# A nanobody against an RNase H superfamily protein

The target is an RNase H superfamily protein from Murimonas intestini, or possibly one domain of it: MITNGTGGVFVKKVKIYLESNVKSTRPIDGWCGYVIEAQVVRGGEVIDKTKEGFCFLKGRTANQMILEALWMALERFQKPSDITVFTDNIHISNSLHEGWPQRWQANGWRNTAGKQVKNSYLWQKVNEKMQPHLVHVEYTKCHPYKLWMQKEIQDRKKALSNENGCA

The starting binder is a nanobody: EVQLVESGGGLVQPGGSLRLSCAASGFTFSNYAMSWVRQAPGKGLEWVSYIYSSDSDGNYADSVKGRFTISRDNSKNTLYLQMNSLRAEDTASYYCARLNNYSRSGFVWGQGTLVTVSS

Structure prediction before any mutation:
């Protein structure tokens, strides 16, 4: 019997860290970002390698910003991977942990009350990109990239304001 | 019971073509991404291709890109791999896999079909 893909020799372990400066349940303009971290072998040594991205988005809630960041991170993947997603967004963390996006897909994107799932369009985009991967989530307020990502977002916000000439 | 049954393997000369099929049962096929994985004799598993549940375009390993085409027919619960311009290094057992992004038990695998590319 062959091994499953999670314990096999071909599925690479990868971490995704998500951040946003939008903490509101109301839509506002702001930034989100991600860091993708994987280990590579170079010259016989294991080293960490990262890819990152940050995006300004208009009219998004805190949950929508994190979903957008996750979708953009998943767009960078070319191979099935074993992914752990790190976020301090409790709604996204709980939804991923409980497997709700797959249940919603099987259910026509309706909740237990029969109503359209909130943010179903974004969840559909994210869920589709997750399909080739094993996806785990860890709720956390602390990780190695948090302060750096927060500073990157702050610096980009400042540059955008100066570009409009209101220094 | 989830089952994946591969067929279409065999002996073929270099430069030849084969079409592999994977018959799926025991689950809602159209809800899952599907993949082909291969194992050459004495070697580890190598990912070959995958296809999304809702997307007819495939994703390919560099070693097969341009020569292999993954496709699916959701009305027949069948996954396909068209293999063209076959090379000796394509010799392997080919496995159909159901990708499941939320299962701790991981992906579901078939029993495989042997492809031998030799003169």
């Amino acid at each position: 019997m062959i091994t499953n893909g999670t314990g096999g020799v071909f599925v690479k372990k990868v971490k995704i860290y998500l951040e946003s400066n939008v903490k509101s349940t109301r839509p506002i303009d702001g930034w989100c970002g991600y860091v993708i971290e994987a280990q590579v072998v170079r010259g016989g040594e294991v080293i960490d390698k990262t890819k990152e991205g940050f995006c300004f988005l208009k009219g998004r809630t805190a949950n929508q910003m994190i979903l957008e960041a996750l979708w953009m991170a998943l767009e960078r993947f070319q191979k099935p991977s074993d992914i752990t997603v790190f976020t301090d967004n409790i709604h996204i963390s709980n939804s991923l942990h409980e497997g709700w996006p797959q249940r919603w897909q099987a259910n026509g994107w309706r909740n237990t009350a029969g109503k359209q799932v909130k943010n179903s369009y974004l969840w559909q985009k994210v869920n589709e990109k997750m399909q080739p991967h094993l996806v785990h989530v860890e709720y956390t307020k602390c990780h190695p990239y948090k302060l750096w990502m927060q500073k990157e977002i702050q610096d980009r916000k400042k540059a955008l304001s100066n570009e409009n000439g209101c220094a | 019971e989830v089952q994946l049954v591969e067929s279409g393997g065999g002996l073929v000369q270099p430069g030849g073509s084969l079409r592999l099929s994977c018959a799926a049962s025991g689950f809602t096929f159209s809800n899952y991404a599907m993949s082909w994985v291969r194992q050459a004799p004495g070697k580890g598993l190598e990912w070959v291709s995958y296809i999304y549940s809702s997307d007819s375009d495939g994703n390919y390993a560099d070693s097969v890109k341009g020569r292999f085409t993954i496709s699916r027919d959701n009305s027949k619960n069948t996954l396909y791999l068209q293999m063209n311009s076959l090379r000796a290094e394509d010799t392997a057992s080919y496995y159909c896999a159901r990708l499941n992004n939320y299962s701790r038990s991981g992906f579901v695998w078939g029993q495989g079909t042997l492809v031998t590319v030799s003169s």

The site spans the target's N-terminal stretch, a loop around Pro80, the helical regions around Gln102 and Glu128, and the segment from Pro132 to Val135. Numbering runs sequentially along each chain, without an antibody scheme. All structures and outcomes here come from computer prediction, not measurement. Every swap is in the binder, and each mutant is compared with the baseline, the best design so far.

## CDR1, CDR2 and the far end of CDR3

What does Asp57Tyr do in CDR2? Predicted affinity is about the same, and the baseline stays. Aspartate has no steady partner, and tyrosine only grazes the target's Lys129.

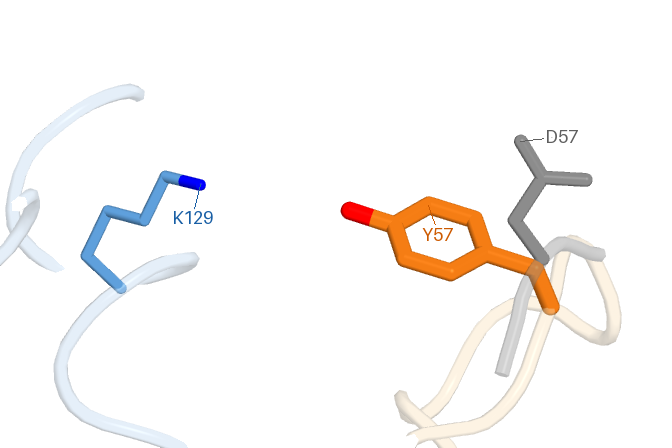
Asp57Tyr near the target's Lys129, with the old side chain gray, the new one orange and target residues blue. Each close-up shows one of several predicted models, with close polar atoms joined by dashes; the text goes by what most predictions agree on, which may be fewer bonds.

How does Tyr50Lys fare, also in CDR2? It is predicted to bind far more weakly and is dropped. Tyrosine rests against the target's Pro80 and Pro132, while the mutant cannot be placed reliably. A flexible, charged chain is probably a poor substitute for an aromatic face against proline rings.

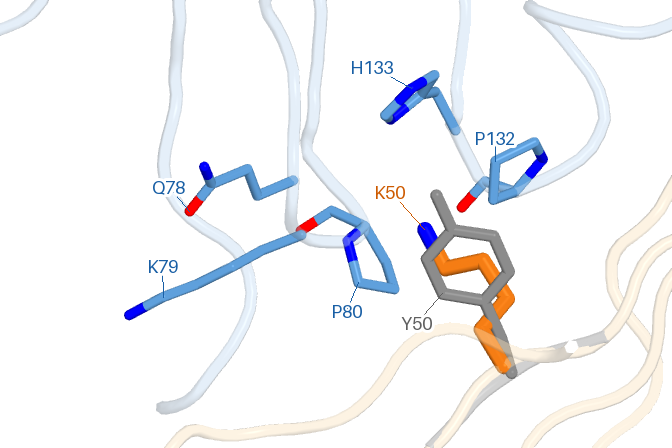
Tyr50Lys laid onto the earlier design's pose, with the target's Gln78, Lys79, Pro80, Pro132 and His133.

What about Asn31Tyr in CDR1? This swap is expected to reduce affinity and is not kept. Asn31 makes a backbone hydrogen bond to the target's Gln105. The mutant's binding mode is uncertain, so a poor fit for the large ring is only a guess.

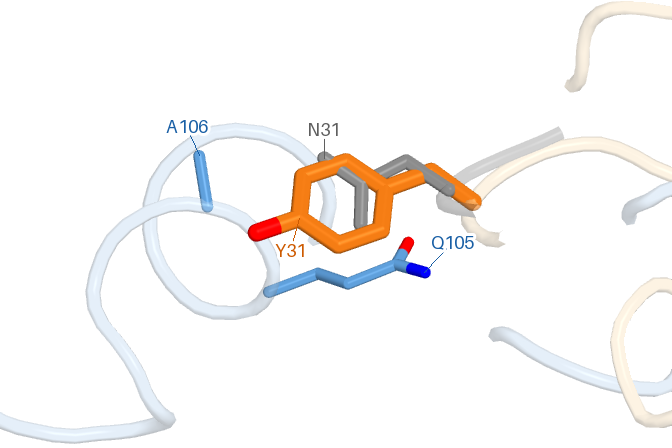
Asn31Tyr beside the target's Gln105 and Ala106.

What happens with Tyr52Phe/Gly106Ser, in CDR2 and CDR3? The mutant is predicted to bind far more weakly and is discarded. In the baseline, Tyr52 lies against the target's Glu128, Lys129 and Pro132, and Gly106 skims its Thr6 and Leu134. No dependable pose emerges, and the lost hydroxyl cannot be separated from the added side chain.

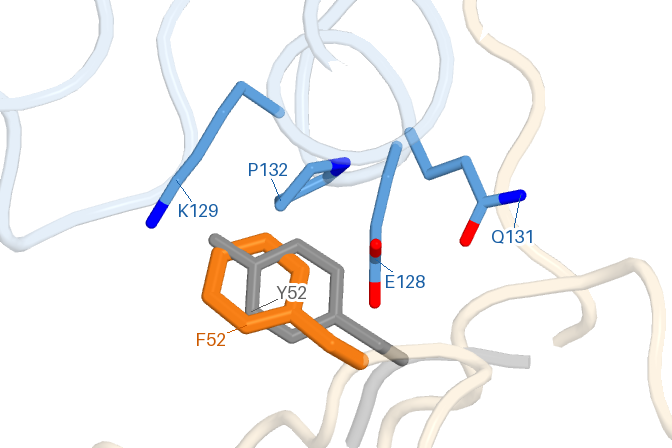
Tyr52Phe with the target's Glu128, Lys129, Gln131 and Pro132.

How does Asn31Leu compare? It is predicted to bind more tightly and becomes the baseline. Leucine keeps the backbone hydrogen bond to the target's Gln105 and adds packing against Gln105 and Ala106. Given the tyrosine result, this helical patch seems to suit a medium-sized aliphatic group.

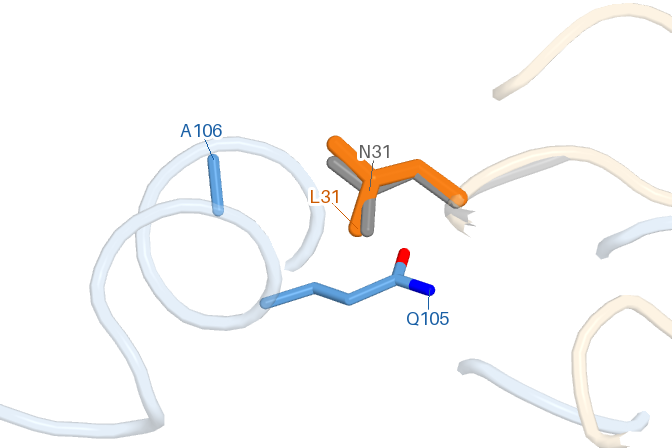
Asn31Leu beside the target's Gln105 and Ala106.

What does Gly106Ala do alone? It is expected to reduce affinity, so glycine stays. The faint contact with the target's Leu134 disappears, which explains little. CDR3 may need glycine's backbone freedom here, an idea also consistent with the serine-containing mutant.

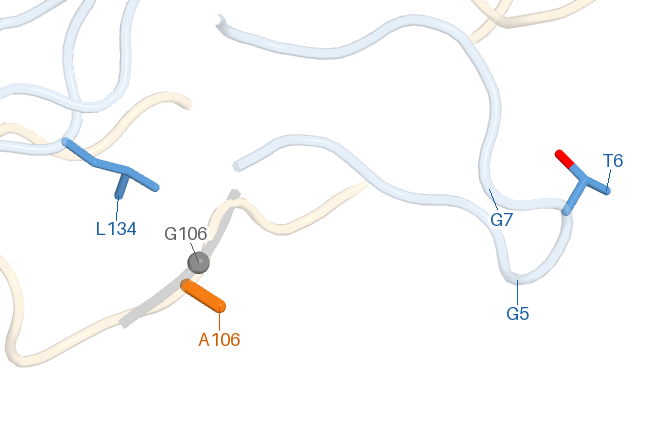
Gly106Ala near the target's Gly5, Thr6, Gly7 and Leu134.

And Asp55Gly in CDR2? This swap is expected to enhance affinity and is carried forward. Neither residue touches the target steadily. Elsewhere, the binder's Asn59 gains a hydrogen bond to the backbone of the target's Gln78, while its Tyr52 loses contact with Pro132. The benefit may come indirectly, through loop shape or the removed charge.

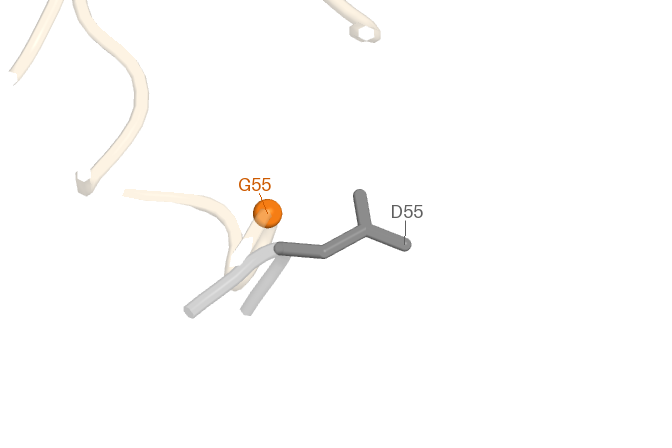
Asp55Gly, with no target residue close enough to be drawn.

## Along CDR3

What comes of Tyr102Phe/Ser105Thr? Predicted binding is essentially unchanged, and neither swap is kept. Phenylalanine retains tyrosine's packing against the target's Gly99, Pro101, Gln102 and Met130 and adds Leu96, suggesting that the ring matters more than the hydroxyl. Ser105 brushes the target's Gly5, and threonine brushes Asn4 instead.

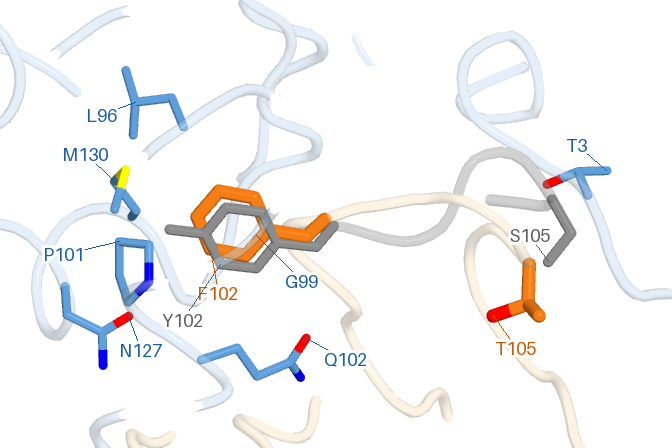
Tyr102Phe/Ser105Thr with the target's Thr3, Leu96, Gly99, Pro101, Gln102, Asn127 and Met130.

How does Asn101Val/Ser105Thr fare? The mutant is predicted to bind more tightly, and both swaps enter the baseline. Valine preserves asparagine's contacts with the target's Met130 and Gln131 and its backbone-to-backbone hydrogen bond with Val135, and now also packs against Val135. Thr105 again only grazes the target's Asn4, and the binder's Asn100 gains a hydrogen bond to Gln102. This mutant alone cannot divide the credit.

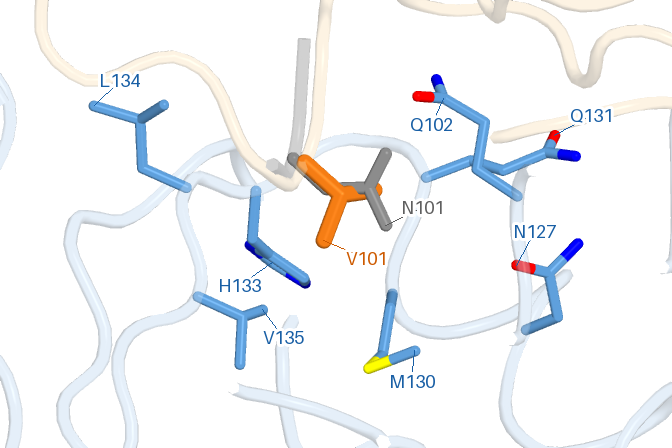
Asn101Val with the target's Gln102, Asn127, Met130, Gln131, His133, Leu134 and Val135.

What is the effect of Leu99Phe? It is expected to reduce affinity and is set aside. Leucine contacts the target's Pro132, and phenylalanine reaches Phe10 and Pro80 as well. However, the binder's Phe107 loses Pro80, its Trp47 loses Gln78, and its Asn100 no longer bonds to Gln102. The larger ring may gain contacts at its neighbors' expense.

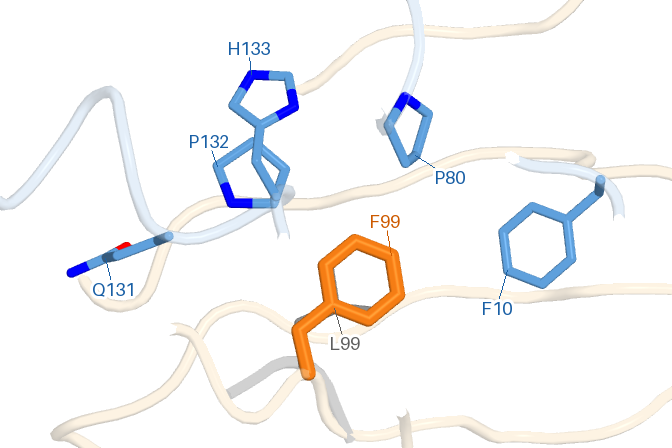
Leu99Phe with the target's Phe10, Pro80, Gln131, Pro132 and His133.

What if Val101Asn restores the original residue, with Thr105 still present? The mutant is predicted to bind more weakly, so valine stays. The backbone hydrogen bond to the target's Val135 survives, but packing against that residue goes, as does the bond from the binder's Asn100 to Gln102. This isolates valine's contribution, plausibly that of a nonpolar, strand-favoring residue beside a target strand.

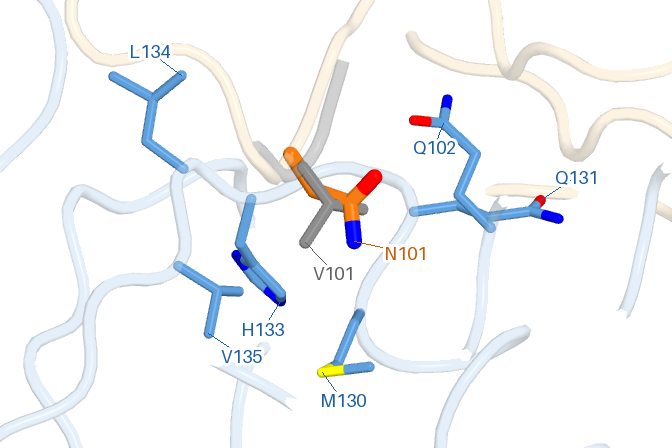
Val101Asn with the target's Gln102, Met130, Gln131, His133, Leu134 and Val135.

## Across CDR2 and CDR3

What does Ser56Lys do in CDR2? Expected affinity hardly moves, and the baseline stands. Serine just reaches the target's Glu128. Lysine forms a salt bridge with it but also sits near the target's positive Lys129, so attraction and repulsion may cancel.

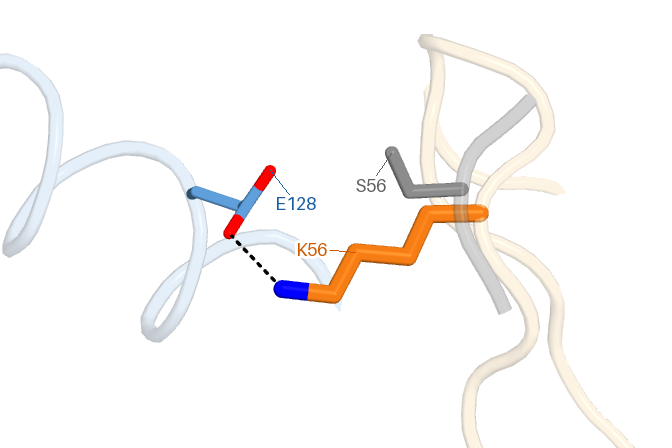
Ser56Lys beside the target's Glu128.

How about Phe107Ile in CDR3? It is predicted to bind more tightly and becomes the baseline. Phenylalanine leans on the target's Pro80, whereas isoleucine meets Phe10, and the binding pose shifts. The binder's Trp47 gains contact with Val11, its Tyr50 bonds to the Gln78 backbone, and its Tyr52 regains Pro132. Hydrogen bonds from the binder's Ser53 to Gln105 and Asn100 to Gln102 are lost. The smaller side chain may let the whole interface settle differently.

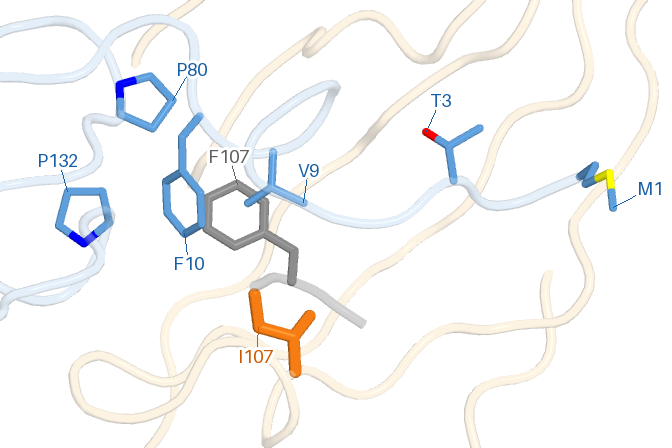
Phe107Ile with the target's Met1, Thr3, Val9, Phe10, Pro80 and Pro132.

What follows from Leu99Val? The swap is expected to reduce affinity and is not adopted. Valine keeps leucine's contact with the target's Pro132 and adds His133 and Leu134, but the pose moves. The binder's Val37, Leu45 and Trp47 lose the target's Val9, Gly8 and Val11, respectively, with Val37 and Leu45 meeting Phe10 instead. Since phenylalanine also falls short, leucine's size and shape seem to fit best.

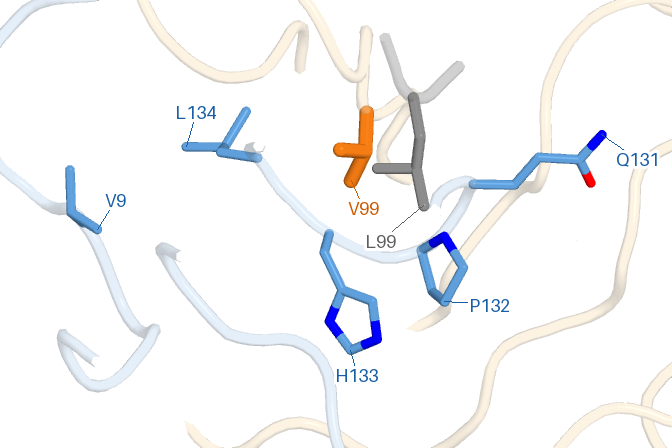
Leu99Val with the target's Val9, Gln131, Pro132, His133 and Leu134.

What does Ser53Leu/Val101Leu bring, in CDR2 and CDR3? The mutant is predicted to bind far more weakly and is dropped. Ser53 hydrogen-bonds to the target's Gln131 through both backbone and side chain, while leucine makes only glancing contacts. Leu101 keeps Met130 and the backbone bond to Val135, but loses valine's packing against Gln131 and Val135. Both swaps loosen the hold on Gln131, and either could be responsible.

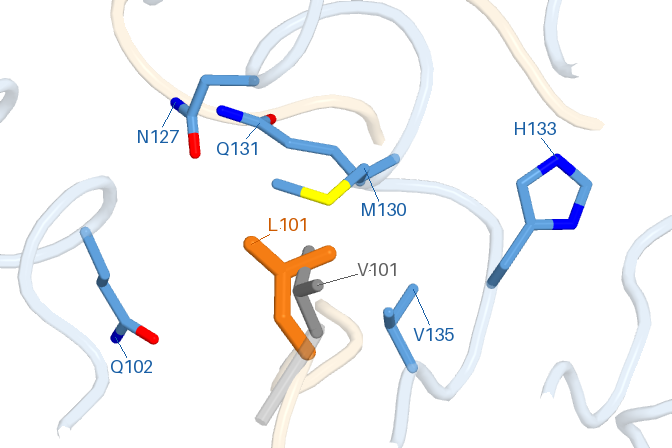
Val101Leu with the target's Gln102, Asn127, Met130, Gln131, His133 and Val135.

## The whole interface

The best design carries Asn31Leu/Asp55Gly/Asn101Val/Ser105Thr/Phe107Ile. It has a confidently modelled interface and is predicted to bind far more tightly than the start: EVQLVESGGGLVQPGGSLRLSCAASGFTFSLYAMSWVRQAPGKGLEWVSYIYSSGSDGNYADSVKGRFTISRDNSKNTLYLQMNSLRAEDTASYYCARLNVYSRTGIVWGQGTLVTVSS

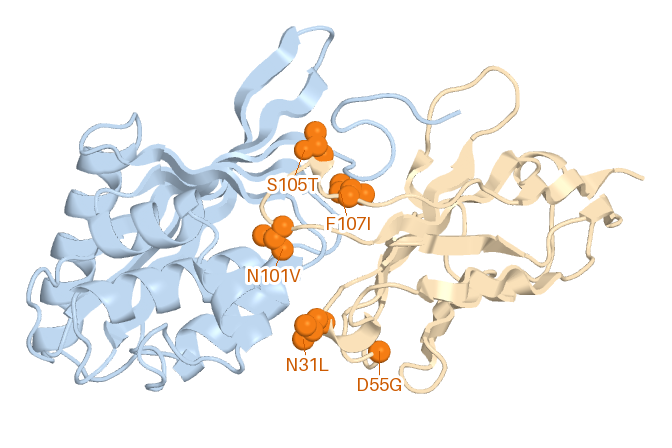
The final complex, with the target pale blue, the binder pale orange and side chains that differ from the start as orange spheres.

The predictions favor a binder that grips the target's Met130 to Val135 segment, using Val101 for packing and backbone pairing, Ser53 for hydrogen bonds to Gln131, and Tyr50, Tyr52 and Leu99 around Pro132. They also favor an aromatic ring at binder position 102, aliphatic Leu31 and Ile107 against the target's Ala106 and Phe10, and glycine at 55 and 106.

In the final model, the binder's framework residues Val37, Leu45, Trp47, Tyr95 and Trp109 cover the target's N-terminal stretch, while its Asp62 and Arg104 form salt bridges with Lys79 and Asp82. None of these is tested by a swap.

The predictions argue against lysine at 50, tyrosine at 31, phenylalanine or valine at 99, asparagine at 101 and alanine at 106, and against the pairs Tyr52Phe/Gly106Ser and Ser53Leu/Val101Leu. Extra contacts seem to help most when they suit the surrounding interface.